Mutating an antibody against a DUF1027 domain protein

The starting design is an antibody Fv modeled against a DUF1027 domain-containing protein from Bacillota. Its heavy chain covers a patch of strands, loops and a short helix, while both chains meet a stretch near the target's C-terminus. All structures and outcomes here come from computer prediction and have not been tested experimentally.

Target sequence: MIVSRYRYQVVKTHLVEFDEELFYQKLTEILEKYDVIVGDFSGGQLRLKGFYYNERKNVPLDLKCVTIPEYIAEYCAYGCPYYVVEKIVPKQHSEEWTTSKK

Starting design: VH: EVQLVESGGGLVQPGRSLRLSCAASGFEILFQEVHWVRQVPGKGLEWVSGIKPIRSKTGYVKSVKGRFTISRDNAKNSLYLQMNSLRAEDTALYYCVKAQLIDGDTLILQSWGQGTLVTVSS VL: DIQMTQSPSTLSASVGDRVTITCRASQSIDDYLAWYQQKPGKAPKFLIYKASSLHRGTPSRFSGSGDGTEFSLTISSLQPDDFATYYCLETYSEPFTFGQGTKVEIK

A model of the two together, with the target as the first chain:
Amino acid sequence: MIVSRYRYQVVKTHLVEFDEELFYQKLTEILEKYDVIVGDFSGGQLRLKGFYYNERKNVPLDLKCVTIPEYIAEYCAYGCPYYVVEKIVPKQHSEEWTTSKK
Amino acid sequence: EVQLVESGGGLVQPGRSLRLSCAASGFEILFQEVHWVRQVPGKGLEWVSGIKPIRSKTGYVKSVKGRFTISRDNAKNSLYLQMNSLRAEDTALYYCVKAQLIDGDTLILQSWGQGTLVTVSS
Amino acid sequence: DIQMTQSPSTLSASVGDRVTITCRASQSIDDYLAWYQQKPGKAPKFLIYKASSLHRGTPSRFSGSGDGTEFSLTISSLQPDDFATYYCLETYSEPFTFGQGTKVEIK
Repeated sequence: MIVSRYRYQVVKTHLVEFDEELFYQKLTEILEKYDVIVGDFSGGQLRLKGFYYNERKNVPLDLKCVTIPEYIAEYCAYGCPYYVVEKIVPKQHSEEWTTSKK
Repeated sequence: EVQLVESGGGLVQPGRSLRLSCAASGFEILFQEVHWVRQVPGKGLEWVSGIKPIRSKTGYVKSVKGRFTISRDNAKNSLYLQMNSLRAEDTALYYCVKAQLIDGDTLILQSWGQGTLVTVSS
Repeated sequence: DIQMTQSPSTLSASVGDRVTITCRASQSIDDYLAWYQQKPGKAPKFLIYKASSLHRGTPSRFSGSGDGTEFSLTISSLQPDDFATYYCLETYSEPFTFGQGTKVEIK
């Protein structure tokens, strides 16, 4: 069993309950850098894909959370169970909304 | 087609509470920034509050901080504004707004509802 | 908090005129300024972001300029459809602040 340095909170489920143990079994160090993870069962087994908050700069546009509905529509079969989870980090951010800090 | 329909406005006495609702369609509210913007009749616009997509990070204009609470219900695809300790200066038309963040840094107030009128008067 | 001072409050002009509306920020906001148009009884409509970038549906007679604390919106040849109130909005940091508005009237 791999113990992640991070905890994850469920923000949405569709046709499936969040299986925390299975999630951590599939979680990788590479995936831990993302802000949000979508888990789907389109191939019959849990697949994880990472996304960034929309506010992140200098990240691929197709990896922002606003594209999650498009990802599900393109890659998740009709009736595909999935969930969306958010990485929980210690509060260190300013109270400001995301702005450009050039 | 993006639509935002506000409700819950009305006449209320100072010091009372009111809850505004905004039913969203044509997009999933969980994945977009949504905001409240108000306009005093015959006067200008004021940004009131916003909530980030996914996470529950919220922001407020100083005059409502501690009295107003923005929230969303992802299952109902709805945005709310709980307004406590209402004052006469809170009288306004309240718009629900879908925002877009271009390139992670440029806020655009893209789609607006028709507004719901809140009148705070004794 | 950032204060946005918009001038003039009201502007009377004829169709075909070149009109300019100005907006001043109380501190530098780089180019994080947007312009909105509002007609009576309607919600505001987005025109310009990042001081000078036109939204896809914004007519080319509209232009924006500025950086730092001084910004302007120019309509090169005023049309009947441009009869509205215009607001600048700083999007540099919360709380986001609108200018007071400029009403553009015909005549």

Residues are numbered sequentially along each chain, without an antibody numbering scheme. Each design is compared with the working design, the best one up to that point.

The first design combines heavy F31P and G50A, and the predicted outcome is a large loss of affinity. Heavy Phe31, in CDR-H1, lies against target Ile68 and Pro69 and hydrogen bonds through its backbone to target Asn54. Heavy Gly50, in CDR-H2, only grazes target Trp97. The mutant has no reliable pose, and this pair alone cannot separate the mutations.

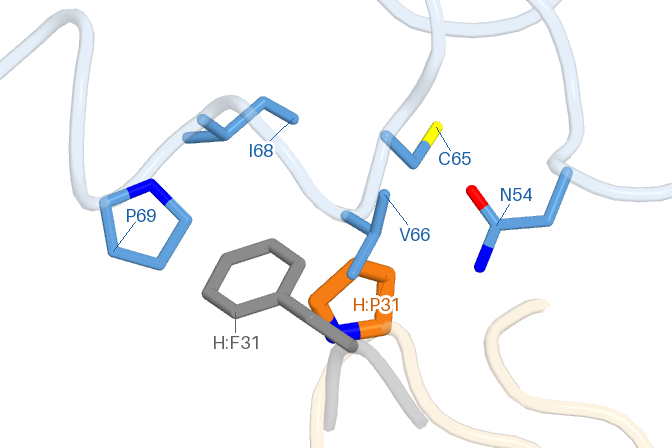
Heavy F31P laid onto the earlier pose near target Asn54, Ile68 and Pro69, with the old side chain gray, the new one orange and the target blue. The close-ups each come from a single predicted structure, whose polar contacts are dashed; a bond that most other predictions lack is treated as absent in the text.

When heavy F31I and light T91W are modeled together, the complex is strongly destabilized. Isoleucine is hydrophobic but lacks phenylalanine's flat ring, while tryptophan adds bulk in CDR-L3 where threonine just brushes target Thr99. Either could disturb the fit, but no dependable pose emerges to show how.

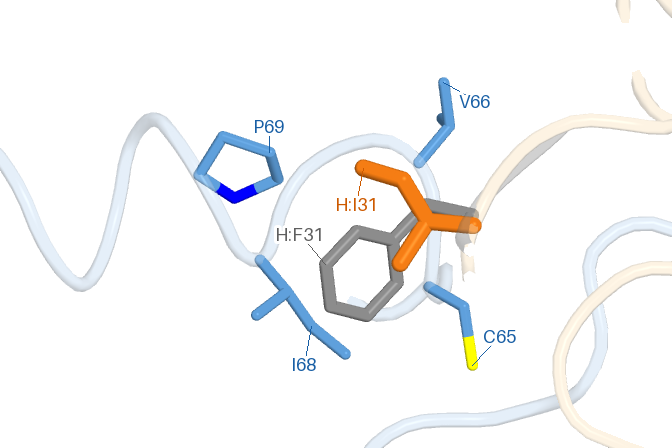
Heavy F31I near target Ile68 and Pro69.

Heavy F31P alone is predicted to make a far poorer binder, again without a trustworthy pose. The proline is therefore enough to cause a large loss without G50A. It removes the aromatic ring and constrains the backbone, which plausibly costs both the packing and the bond to target Asn54.

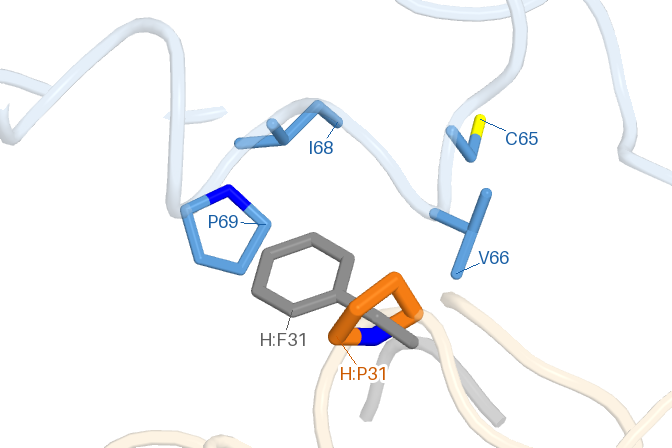
Heavy F31P beside target Cys65, Val66, Ile68 and Pro69.

For light Y92W, the prediction is essentially no change in affinity. In CDR-L3, Tyr92 makes a backbone hydrogen bond to target Thr99, whereas tryptophan rests against target Lys101. One contact seems to offset the other, and the tyrosine stays.

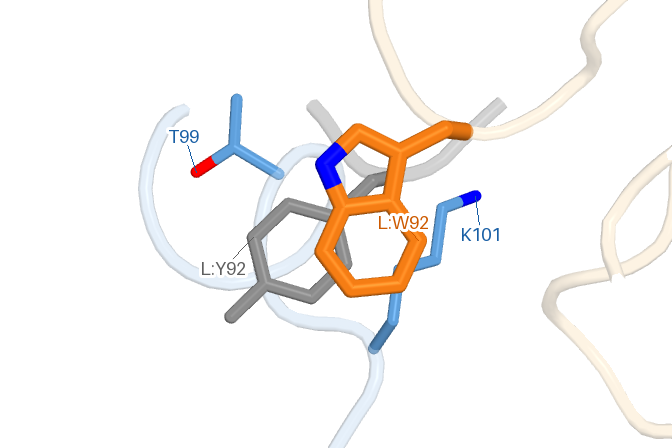
Light Y92W with target Thr99 and Lys101.

Modeling heavy E28R destabilizes the complex severely. Glu28, in CDR-H1, forms a salt bridge with target Lys12, and arginine reverses its charge. Repulsion from the lysine is a likely cause, although the mutant cannot be placed with confidence.

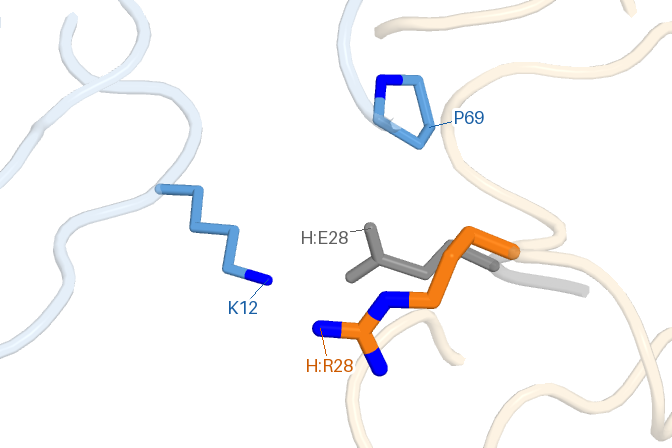
Heavy E28R near target Lys12 and Pro69.

Heavy E28D with I54H is expected to leave a much weaker binder, also with no settled pose. Aspartate keeps the charge facing target Lys12 but shortens its reach. Heavy Ile54, in CDR-H2, nestles among target Val11, Val36, Tyr53, Cys65 and Glu86, a largely hydrophobic pocket that may suit a polar histidine poorly. Either mutation could be responsible.

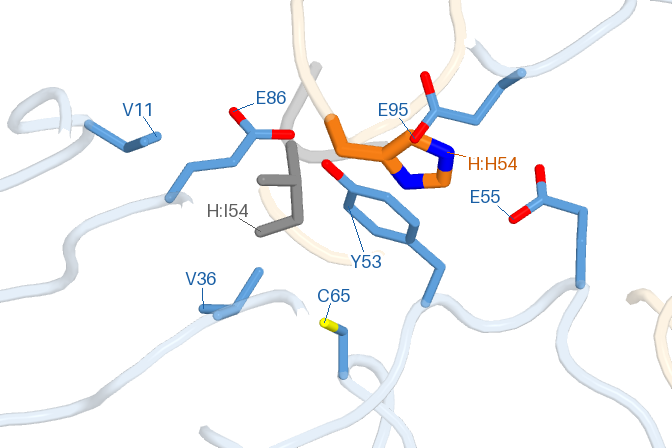
Heavy I54H among target Val11, Val36, Tyr53, Cys65 and Glu86.

With light Y32I, the predicted result is a gain of affinity. Tyr32, in CDR-L1, hydrogen bonds to target Ser100, while isoleucine makes no lasting contact. Light Glu94 also loses a hydrogen bond to target Trp97. These contacts do not explain the gain, but Y32I joins the working design.

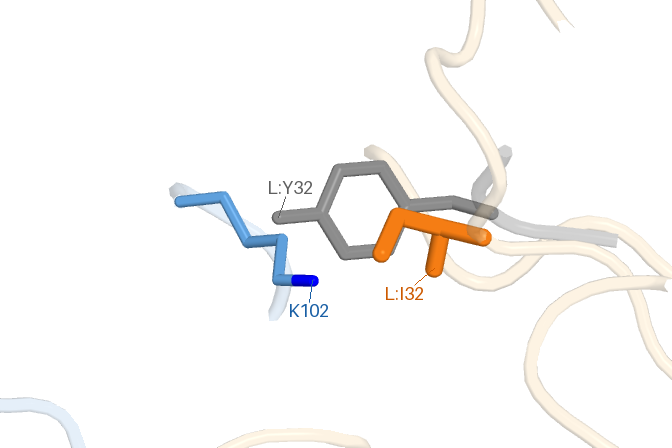
Light Y32I near target Lys102, with the old binder laid onto the new pose.

When heavy P53S and K57L are modeled, the complex is stabilized, and both CDR-H2 mutations are carried forward. Pro53 rests against target Asn54, and serine turns that contact into a hydrogen bond. Lys57, by now lying against target Trp97, becomes a leucine that only skims target Glu95 and Glu96. A hydroxyl is a natural partner for asparagine's amide, but the gain belongs to the pair.

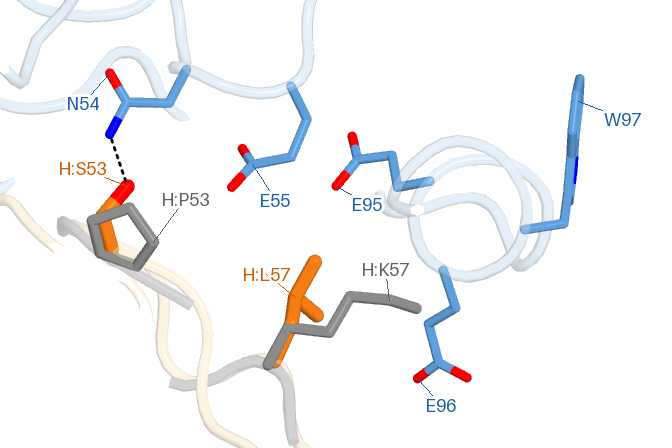
Heavy K57L and P53S with target Asn54, Glu95, Glu96 and Trp97.

Light D30E is predicted to leave binding about the same and is not kept. Both acids make only glancing contact from CDR-L1 with target Lys102, so the extra length appears to buy nothing.

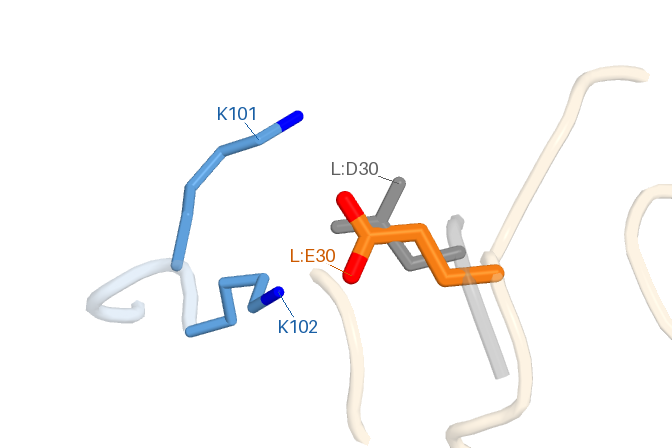
Light D30E near target Lys101 and Lys102.

For heavy D103K, the computed affinity is about unchanged, and the aspartate stays. Neither side chain at this CDR-H3 position holds a contact with the target, which probably explains why a charge reversal is tolerated here, unlike at heavy position 28.

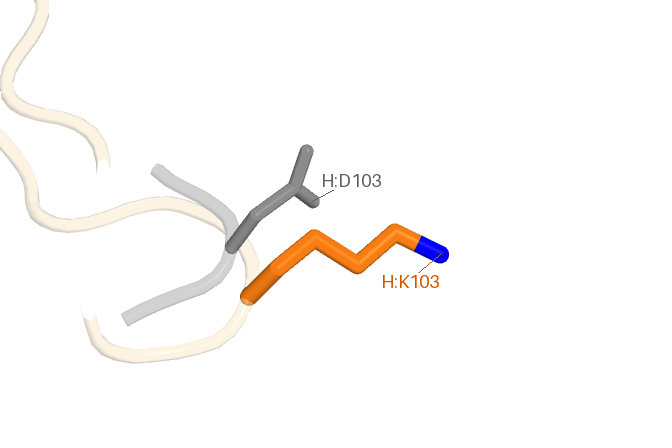
Heavy D103K, with no target residue close enough to draw.

Modeled together, heavy E28V and Q32L destabilize the complex. Val28 still touches target Lys12 but cannot form the salt bridge. Heavy Leu32 packs against target Val66, which glutamine hardly reached, and heavy Phe31 picks up target Val84. The added hydrophobic contact may fail to repay the lost charge pair, though the mutations are not tested separately.

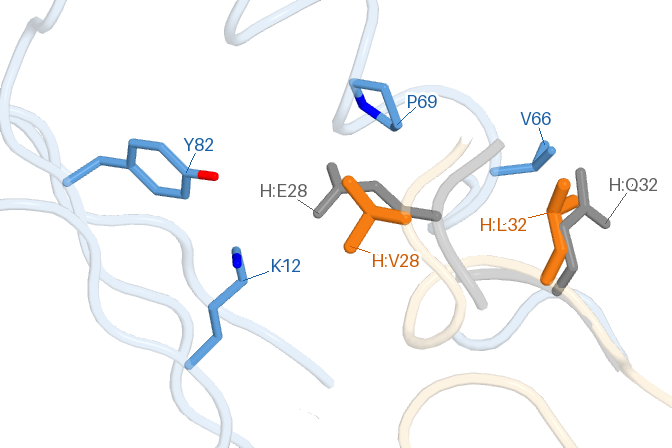
Heavy E28V and Q32L with target Lys12 and Val66.

Heavy G104E is predicted to make a better binder and enters the working design. Glycine, in CDR-H3, offers only a backbone hydrogen bond to target Lys64. Glutamate keeps it and lays its side chain against target Val59 and Pro60, while heavy Leu101 gains contact with target Leu61. The benefit seems to come from fuller packing along this loop, since no new salt bridge appears.

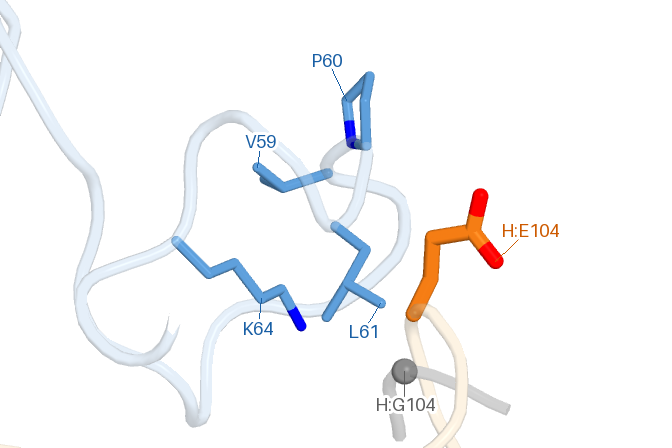
Heavy G104E beside target Val59, Pro60, Leu61 and Lys64.

The prediction for heavy E33D is no real change in affinity, so it is set aside. Glu33, in CDR-H1, leans on target Trp97 but sits near the like charge of target Glu55. The shorter aspartate gives up the packing without escaping that charge, suggesting that this packing contributes little.

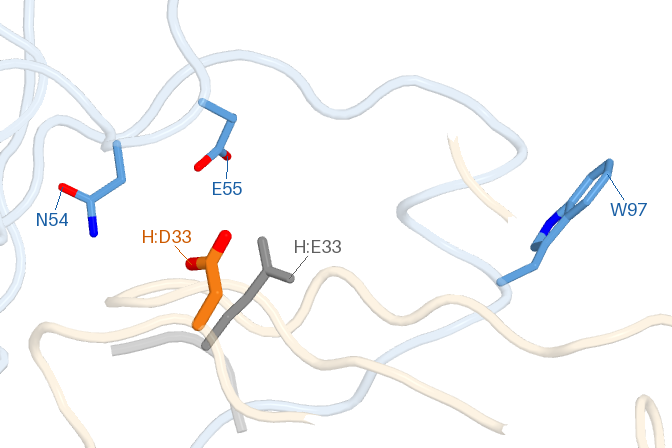
Heavy E33D with target Asn54, Glu55 and Trp97.

When light S28G is modeled, the complex is essentially unaffected. Neither serine nor glycine engages the target from this spot in CDR-L1, and the serine remains.

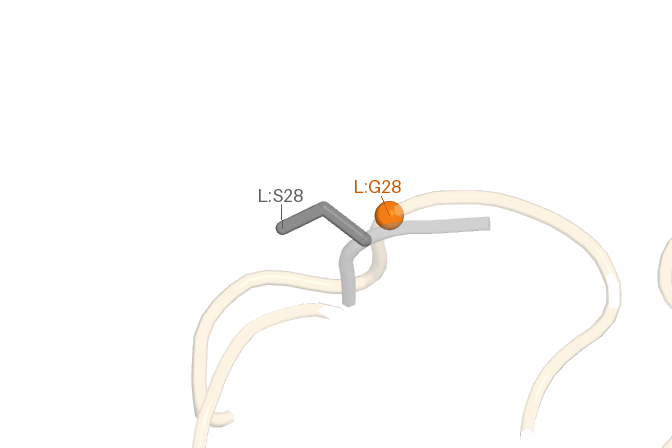
Light S28G, with no target residue near enough to show.

Light S28I is expected to leave an equally good binder and is not adopted. Isoleucine finds no stable contact either. Elsewhere, heavy Leu57 settles against target Trp97, with no evident benefit.

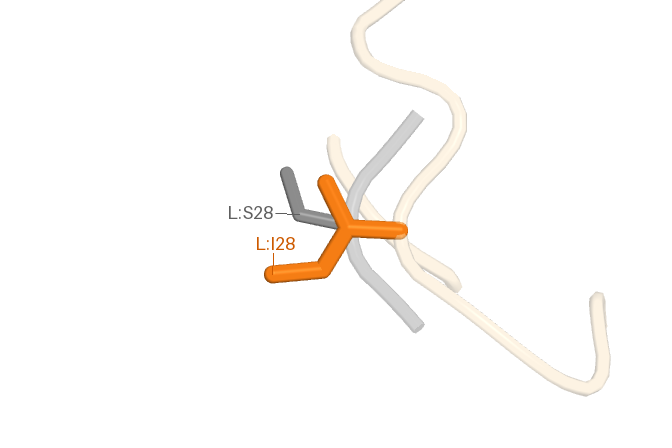
Light S28I, with no target residue within drawing range.

For heavy L30F with T58Y, the predicted outcome is a steep drop in affinity. Leu30, in CDR-H1, sits against target Val11 and Lys12, and phenylalanine extends this to Val84. Tyr58, in CDR-H2, loses threonine's faint touch on target Trp97. Heavy Phe31 gains target Lys12, and heavy Arg55 trades target Tyr53 for Gln9 and Val11. Heavy Ser53 loses its bond to target Asn54, and heavy Ile54 leaves target Glu86. One or both larger rings may be pushing CDR-H2 out of its seat.

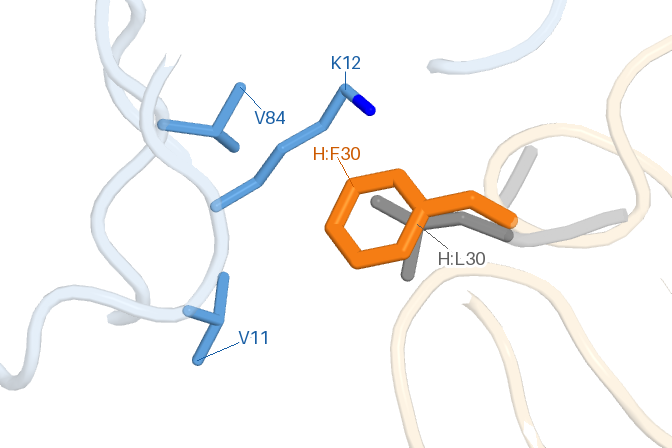
Heavy L30F against target Val11, Lys12 and Val84.

Modeling heavy L57K with E104S leaves the complex about as stable as before, and neither is kept. The restored lysine forms a salt bridge with target Glu95, which leucine merely brushes. Ser104 retains the backbone bond to target Lys64 but loses the packing on Val59 and Pro60. A gain and a loss may be canceling.

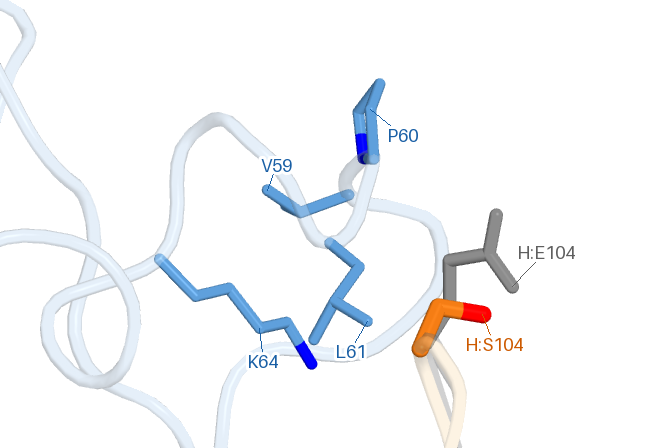
Heavy E104S near target Val59, Pro60 and Lys64.

Heavy E104W with light Y92L is predicted to give a far weaker binder. Trp104 keeps the bond to target Lys64 but shifts from Val59 and Pro60 to Asn58 and Val59. Light Tyr92, now resting on target Lys101, becomes a leucine that scarcely reaches Ser100. The tryptophan may be too bulky, the lost aromatic ring may matter, or both.

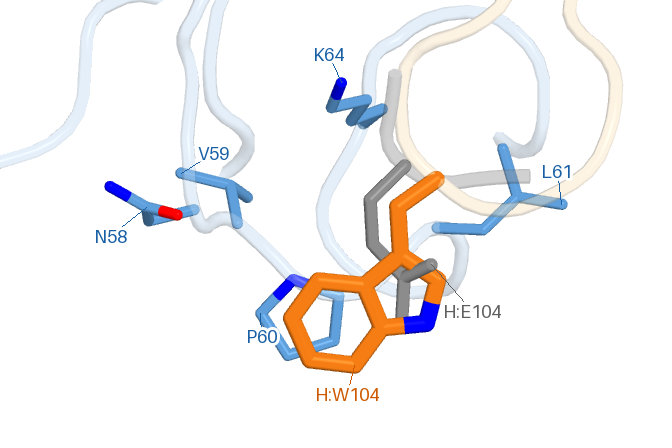
Heavy E104W beside target Asn58, Val59, Pro60 and Lys64.

The best design overall carries light Y32I and heavy P53S, K57L and G104E. It is predicted to bind far better than the start, with a confidently modeled interface.

Final design: VH: EVQLVESGGGLVQPGRSLRLSCAASGFEILFQEVHWVRQVPGKGLEWVSGIKSIRSLTGYVKSVKGRFTISRDNAKNSLYLQMNSLRAEDTALYYCVKAQLIDEDTLILQSWGQGTLVTVSS VL: DIQMTQSPSTLSASVGDRVTITCRASQSIDDILAWYQQKPGKAPKFLIYKASSLHRGTPSRFSGSGDGTEFSLTISSLQPDDFATYYCLETYSEPFTFGQGTKVEIK

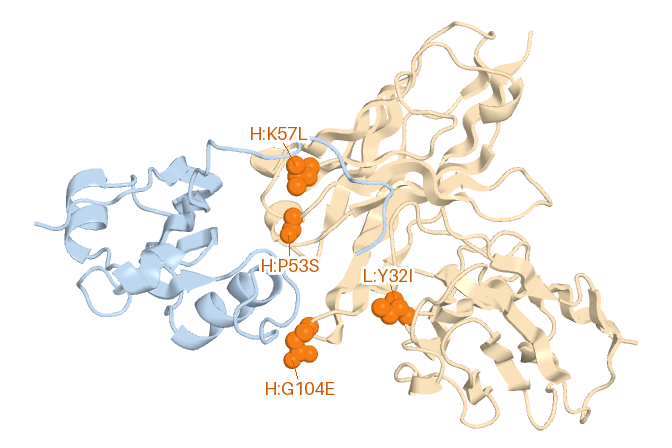
The final complex, with the target pale blue, the binder pale orange and side chains that differ from the start as orange spheres.

The predictions favor a binder anchored by its heavy chain: glutamate at 28 facing target Lys12, phenylalanine at 31 against target Ile68, Pro69 and Val84, and aliphatic residues at 30 and 54 on the patch around target Val11. The evidence for those aliphatic residues comes from contacts and paired mutations. The favored design also has a small hydrogen-bonding residue at heavy 53 for target Asn54, arginine at heavy 55 for target Glu55, and heavy Leu101 and Glu104 lining the loop from target Val59 to Lys64. Toward the target's tail, heavy Lys65 pairs with Glu96, heavy His35 and Lys52 and light Glu94 flank Trp97, and an aromatic residue at light 92 meets Lys101.

The predictions argue against a positive charge at heavy 28 and proline at heavy 31, and suggest caution with bulkier rings at heavy 30, 58 and 104. They offer little reason to mutate heavy 103 or light 28 and 30, which hardly meet the target.